# Mutating a nanobody against a Streptomyces protein

The target is a peptidoglycan binding-like domain-containing protein from Streptomyces: MTYRSHLAAVLTTVALVGGTLATAGPAQAAPNVPNISKGSGNRAGVLCVQRGVNNWAQRTGQGRPLVEDKLFGSKTEAWVKKFQRASRLSVDGIVGKNTGNSILDNLTNDGTWRSACYGYIPSTRR

The starting nanobody, numbered sequentially along its chain: QVQLQESGGGLVQAGGSLRLSCAASGNTSNLDLMGWYRQAPGKEREFVAAINLGGNTEYADSVKGRFTISRDNAKNTVYLQMNSLKPEDTAVYYCASILLDYWGQGTQVTVSS

A model of the two together, with the target as the first chain:
Amino acid sequence: MTYRSHLAAVLTTVALVGGTLATAGPAQAAPNVPNISKGSGNRAGVLCVQRGVNNWAQRTGQGRPLVEDKLFGSKTEAWVKKFQRASRLSVDGIVGKNTGNSILDNLTNDGTWRSACYGYIPSTRR
Amino acid sequence: QVQLQESGGGLVQAGGSLRLSCAASGNTSNLDLMGWYRQAPGKEREFVAAINLGGNTEYADSVKGRFTISRDNAKNTVYLQMNSLKPEDTAVYYCASILLDYWGQGTQVTVSS
């Protein structure tokens, strides 16, 4: 997972104990990714959004409606709104941290897409 | 800059097998999620398979059980073993660095009945 080496780890220096520096390794901090919405230049993030929405749509019987083309256009925005409504999120077509959490939850958890997408999606996930 | 070069395409009878290779060259140090897409005439490009740096894989439903993606990180090469080929598998197959938007030029696979 060397790609995530560019994400600054949040160092928490909580426990210094007697003469020997014992640095608790930092918990992986959530990446500070800006919101993703129509016209976004974050092409990797847009792909991840499109795939997460498609996975949700497929699981719920709606097929895979989005072309995974890395272009956040009107169709992607419309389906993000459908996704947000189904997920009880603010229906604004904007992928912020809360929508990003739900997107990551709809990527496969076998390590293939979710781990690769983690650094491109706004989220509070660890 | 990364260049991806596919090889191994060709004409094969239904039920046959092919193995595609994708060699990466250039600044390859950060290639993680790699994969194969395909595009049949008149259709949109579709996902086939992906593999991350750790070796985790994912497949489109239409190819599960027939295709196997693998990688050799020392050679910067990704492979697609395609077994039990069907005429519906006929397409141009593209290797990609999926998130970083690097693509090969494609290799033609034609499956005759």
């Amino acid at each position: 997972m060397t790609y995530r080496s560019h994400l600054a780890a949040v160092l928490t220096t909580v426990a210094l104990v007697g003469g020997t520096l014992a640095t608790a390794g930092p918990a992986q901090a959530a990446p500070n990714v800006p919101n993703i919405s129509k016209g976004s230049g974050n092409r990797a993030g847009v792909l991840c959004v499109q795939r997460g929405v498609n996975n949700w749509a497929q699981r719920t019987g709606q097929g895979r409606p989005l072309v995974e083309d890395k272009l956040f256009g009107s169709k992607t925005e419309a389906w993000v709104k459908k996704f947000q409504r189904a997920s009880r999120l603010s229906v604004d077509g904007i992928v912020g941290k809360n929508t990003g959490n739900s997107i990551l939850d709809n990527l496969t958890n076998d390590g293939t897409w979710r781990s690769a997408c983690y650094g491109y999606i706004p989220s509070t996930r660890r | 800059q990364v260049q991806l070069q596919e090889s191994g395409g060709g004409l094969v009878q239904a039920g046959g097998s092919l193995r595609l290779s994708c060699a990466a060259s250039g600044n390859t140090s950060n290639l993680d999620l790699m994969g194969w897409y395909r595009q049949a005439p008149g259709k949109e490009r579709e996902f086939v398979a992906a593999i991350n740096l750790g070796g985790n894989t994912e497949y489109a439903d239409s190819v599960k059980g027939r295709f196997t993606i693998s990688r050799d990180n020392a050679k910067n090469t990704v492979y697609l073993q395609m077994n039990s080929l069907k005429p519906e598998d006929t397409a141009v197959y593209y290797c990609a660095s999926i998130l970083l938007d690097y693509w090969g030029q494609g290799t033609q696979v034609t499956v005759s009945s």

All structures and binding effects described here are computed rather than measured.

## Mutant 1

Problem: Does the nanobody's L99S mutant lose affinity for the target?

Solution: Yes, predicted affinity falls sharply. Leu99, in the binder's CDR3 loop, rests against target Ala116 and Tyr120. Small, polar serine probably cannot cover that nonpolar surface, and the mutant has no reliable modelled pose.

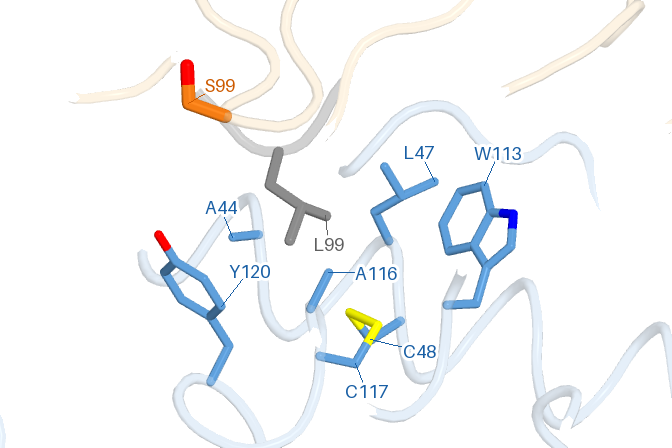
L99S overlaid on the earlier pose near target Ala116 and Tyr120, with the old side chain gray, the new one orange and target residues blue. Here and below, any dashes link polar atoms that lie close in one sampled model; the discussion ignores those that don't recur across predictions.

## Mutant 2

Problem: How should T57R+L99E rank against the starting design in binding the target?

Solution: Far below it, by prediction. Binder Thr57, in CDR2, hydrogen-bonds through its backbone to target Thr112, which arginine could in principle also do. A charge at Leu99's nonpolar contact is the likelier cost, but the mutations come together and the new contacts are uncertain.

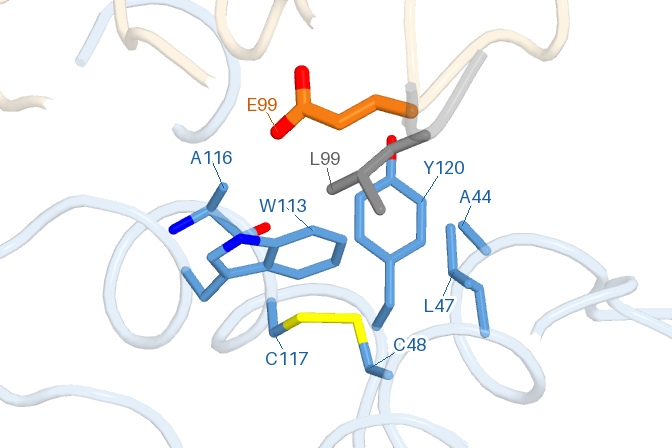
L99E overlaid on the earlier pose, with target Trp113, Ala116 and Tyr120.

## Mutant 3

Problem: Does N52Q+L99Y do anything to binding at all?

Solution: Yes, it greatly weakens predicted binding. Binder Asn52, in CDR2, hydrogen-bonds to the backbone of target Gly111. Glutamine may overreach that partner, and tyrosine may be too bulky to replace Leu99. With no dependable model of the complex, either could be responsible.

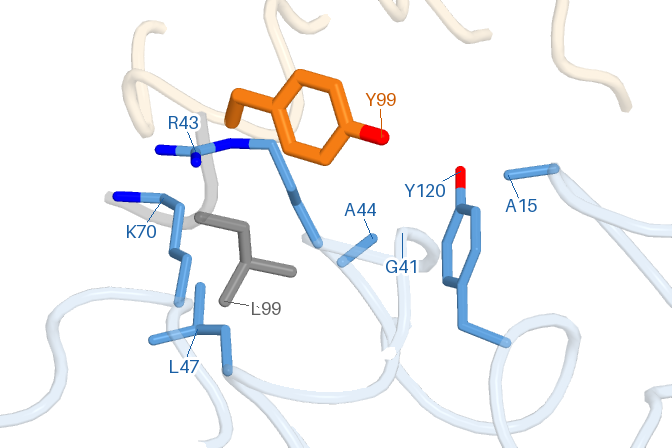
L99Y with target Arg43, Ala44, Leu47 and Tyr120.

## Mutant 4

Problem: Does E58D+L99M lose affinity for the target?

Solution: No, it gains a great deal of predicted affinity and becomes the best design so far. In CDR2, Asp58 keeps Glu58's salt bridge to target Arg51 and stays near the like-charged Asp110. It trades a hydrogen bond to target Thr108 for one to Trp113, against which it also packs.

Binder Met99 retains leucine's contacts and adds target Ala44, Cys48 and Trp113, while framework Phe47 now meets Trp113 too. A shorter acid and a flexible, unbranched hydrophobe plausibly allow a closer fit, though neither can be credited alone.

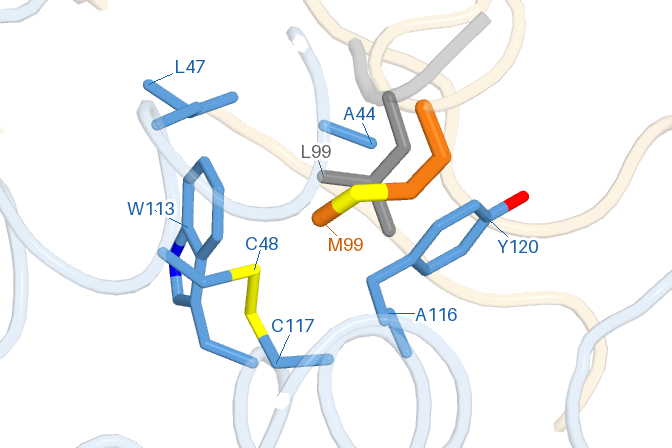
L99M among target Ala44, Cys48, Trp113, Ala116 and Tyr120.

## Mutant 5

Problem: Where does adding L33N+D101N rank against the best design so far?

Solution: Far below it in predicted binding. Binder Leu33, in CDR1, lies against target Thr112, Trp113 and Ala116, while Asp101, in CDR3, forms salt bridges with target Arg43 and Lys70. Asparagine makes the first position polar and the second neutral, and either change could explain why no clear pose emerges.

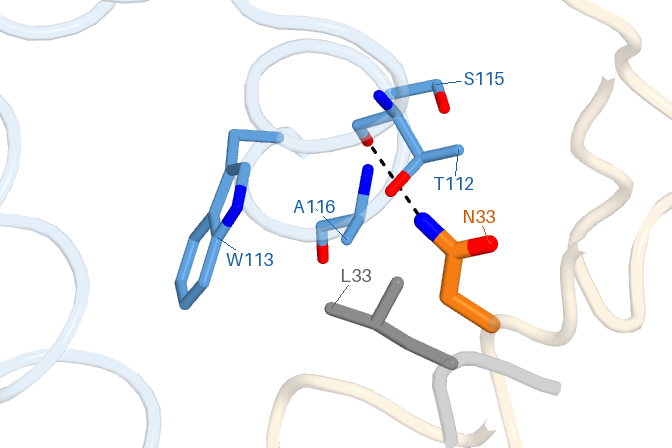
L33N with target Thr112, Trp113 and Ala116.

## Mutant 6

Problem: Does A50V+I51P have any effect on binding?

Solution: Yes, modelled binding is much weaker. In CDR2, Ala50 only grazes target Trp113, and Ile51 has no lasting target contact. The mutant cannot be placed reliably, and these sparse contacts do not explain why. Valine might crowd the tryptophan, or proline might distort the binder's backbone.

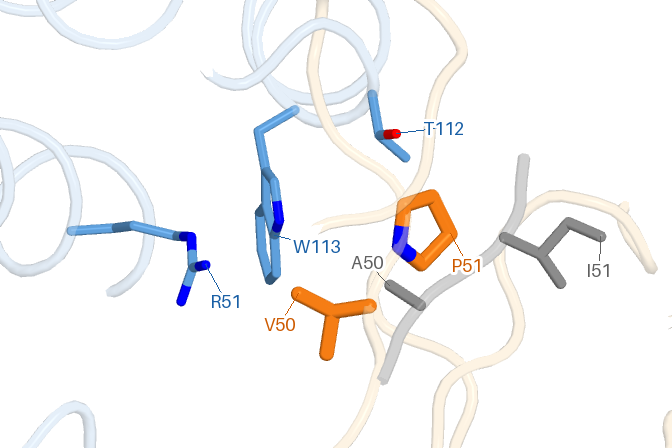
A50V+I51P overlaid on the earlier pose, with target Arg51, Thr112 and Trp113.

## Mutant 7

Problem: Does the I98L mutant lose affinity?

Solution: Yes, the predicted loss is large. Like isoleucine, leucine at this CDR3 position touches target Trp113 and hydrogen-bonds through its backbone to target Lys70. The contacts therefore leave the loss unexplained, although isoleucine's branching near the backbone may help shape the loop.

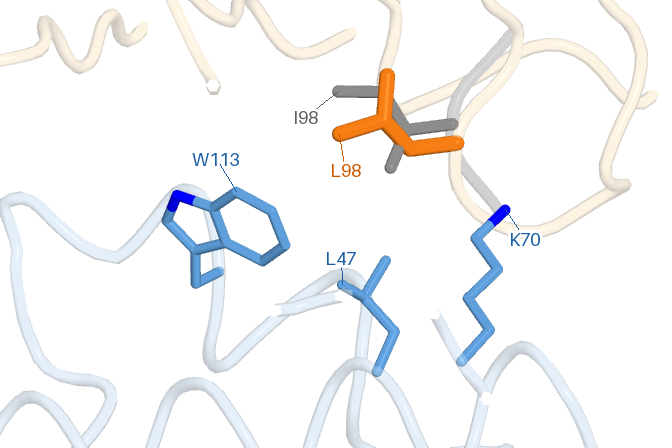
I98L beside target Leu47, Lys70 and Trp113.

## Mutant 8

Problem: How should D58F rank against the best design so far?

Solution: Far below it in computed binding. Phenylalanine can form neither Asp58's salt bridge to target Arg51 nor a side-chain hydrogen bond to Trp113. No convincing complex results, suggesting that nonpolar bulk is a poor substitute for the acid.

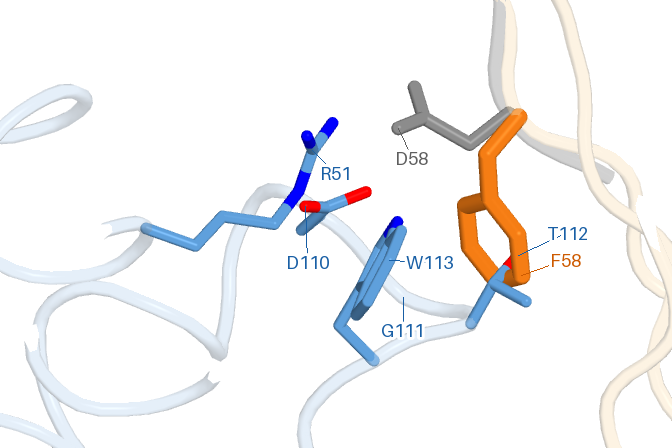
D58F overlaid on the earlier pose, with target Arg51, Asp110 and Trp113.

## Mutant 9

Problem: Does D101F change binding at all?

Solution: Yes, it is predicted to weaken binding greatly. Binder Asp101 leans on target Lys70 and pairs with both it and Arg43. The mutant's placement is uncertain, but an uncharged ring would presumably leave those positive charges without a partner.

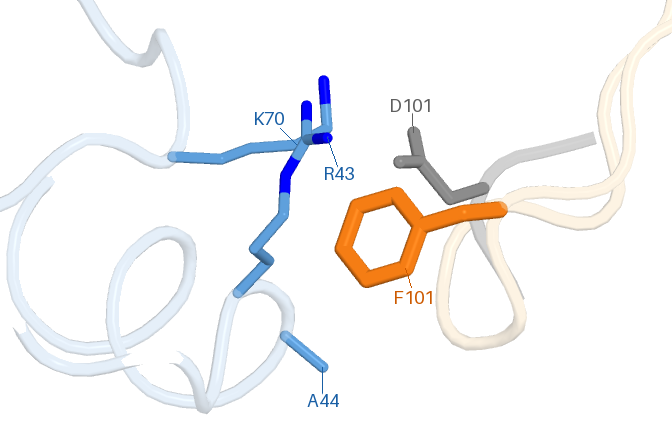
D101F with target Arg43, Ala44 and Lys70.

## Mutant 10

Problem: Does N30T+D58P give up affinity for the target?

Solution: Yes, predicted affinity drops steeply. Binder Asn30, in CDR1, has no regular partner on the target, whereas Asp58 engages target Arg51 and Trp113. Proline removes that charge and constrains the backbone, making it the likelier cause, though there is no trustworthy pose and N30T may contribute.

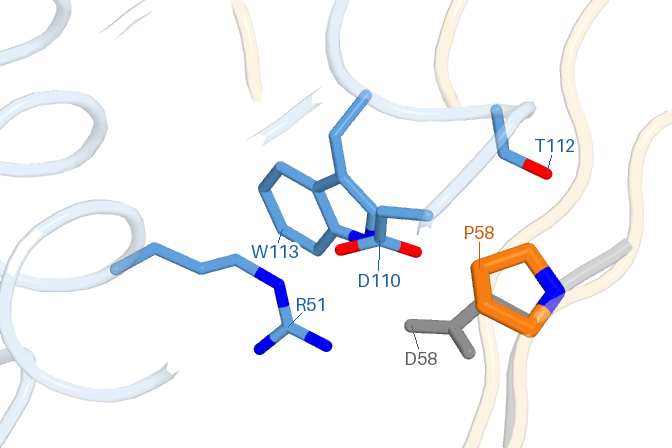
D58P overlaid on the earlier pose, with target Arg51 and Trp113.

## Mutant 11

Problem: Where should L33P+T57L rank against the best design so far?

Solution: Far lower in predicted binding. Proline may bend CDR1 and give up Leu33's packing against target Thr112, Trp113 and Ala116. Leucine at binder position 57 could in principle keep the backbone bond to Thr112, but the modelled complex is too uncertain to tell.

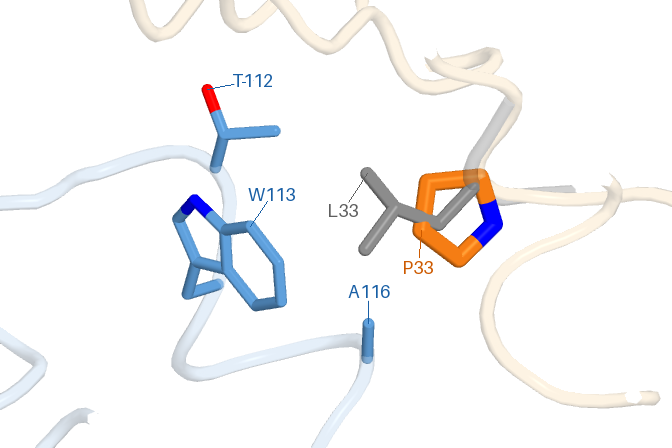
L33P overlaid on the earlier pose, with target Thr112, Trp113 and Ala116.

## Mutant 12

Problem: Does M99L+D101N do anything to binding?

Solution: Yes, computed binding weakens greatly. Binder position 99 returns to leucine, which covered less of the target in the starting design. Asn101 keeps aspartate's shape but lacks the charge that attracts target Arg43 and Lys70. Both changes may matter, and the binder finds no well-defined placement.

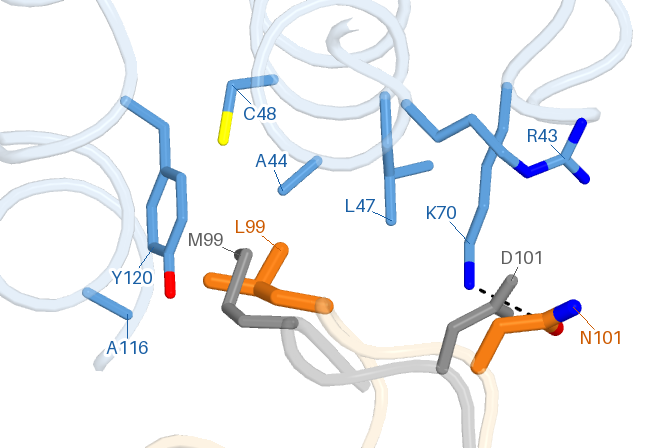
M99L+D101N with target Arg43, Lys70, Ala116 and Tyr120.

## Mutant 13

Problem: Does T57A+L100E lose affinity for the target?

Solution: No, it gains predicted affinity, and both mutations join the best design so far. Binder Ala57 keeps the backbone hydrogen bond to target Thr112, so threonine's side chain appears dispensable. In CDR3, Leu100 only brushes target Tyr120, and Glu100 makes no persistent contact. Glutamate may suit a position facing water, but the contacts do not account for the gain.

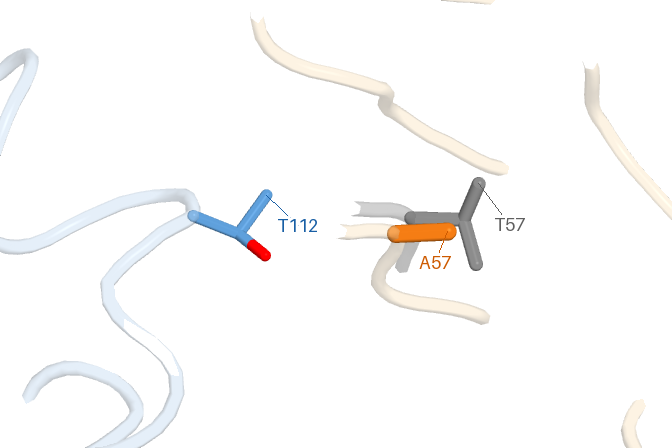
T57A beside target Thr112.

## Mutant 14

Problem: How should L33R+D58A rank against the best design so far?

Solution: Far below it, the prediction says. Arginine brings a long, charged side chain where binder Leu33 meets target Trp113 and Ala116. Alanine removes Asp58's means of bonding to target Arg51 and Trp113. Either could be costly, and no reliable arrangement of the pair emerges.

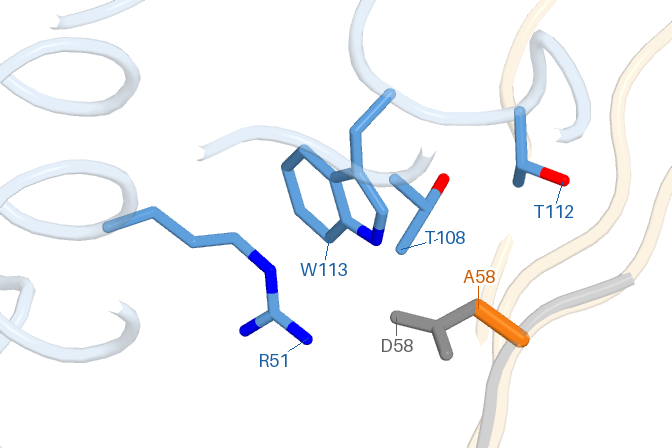
D58A overlaid on the earlier pose, with target Arg51, Thr112 and Trp113.

## Mutant 15

Problem: Does D32N affect binding at all?

Solution: Yes, it strengthens predicted binding and is carried forward. Neither residue at this CDR1 position contacts the target consistently. Elsewhere, binder Ala50 and Asn56 lose their packing against target Trp113 and Thr112, respectively, so contacts do not explain the gain. Removing a negative charge might help indirectly, through loop shape or electrostatics.

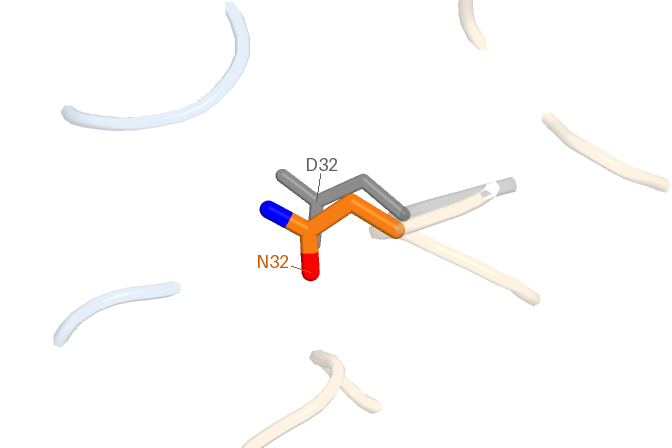
D32N, with no target residue near enough to be drawn.

## Mutant 16

Problem: Does L33M+N56R lose affinity for the target?

Solution: Yes, a large loss is predicted. Binder Met33 touches target Thr112, Trp113 and Ala116, as leucine does. In CDR2, Asn56 only skims target Asp110 and Thr112, while Arg56 hydrogen-bonds to Asp110's backbone and, through its own backbone, to Thr112. However, binder Asn52 loses its bond to target Gly111, suggesting that the new bonds come at the expense of a better CDR2 arrangement.

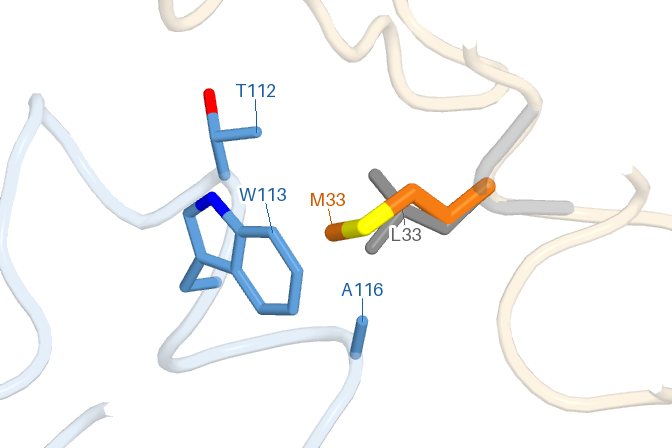
L33M with target Thr112, Trp113 and Ala116, the old binder overlaid on the new pose.

## What does this target want from a binder?

The best design overall carries D32N+T57A+E58D+L99M+L100E and is predicted to bind far better than the start, with a confidently modelled interface: QVQLQESGGGLVQAGGSLRLSCAASGNTSNLNLMGWYRQAPGKEREFVAAINLGGNADYADSVKGRFTISRDNAKNTVYLQMNSLKPEDTAVYYCASIMEDYWGQGTQVTVSS

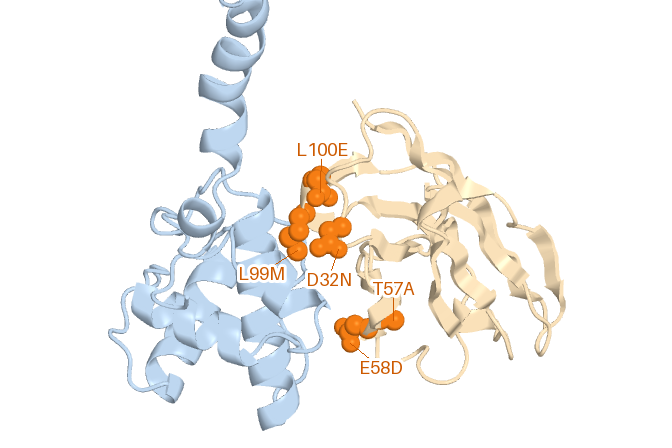
The whole final complex, with the target pale blue, the binder pale orange and side chains that differ from the start as orange spheres.

The predictions favor nonpolar side chains against the target's helical surface around Trp113 and Ala116. Binder Leu33, Phe47, Ile98 and Met99 supply them, with Met99 extending to target Cys48 and Tyr120.

They also favor acids facing the target's positive charges: Asp58 for Arg51, and Asp101 for Arg43 and Lys70. Binder Asn52 adds a hydrogen bond to the backbone of target Gly111. From the framework, Glu44 touches target Val67 and Asp61 hydrogen-bonds to target Gln58, though neither is tested by mutation.

The predictions disfavor designs that remove either acid at 58 or 101, put polar or charged residues at 33 or 99, or introduce proline in or beside the interface, although much of this evidence comes from paired mutations. Even leucine for Ile98 fares poorly. The room for change appears at binder positions 32, 57 and 100, whose side chains do little at the modelled interface.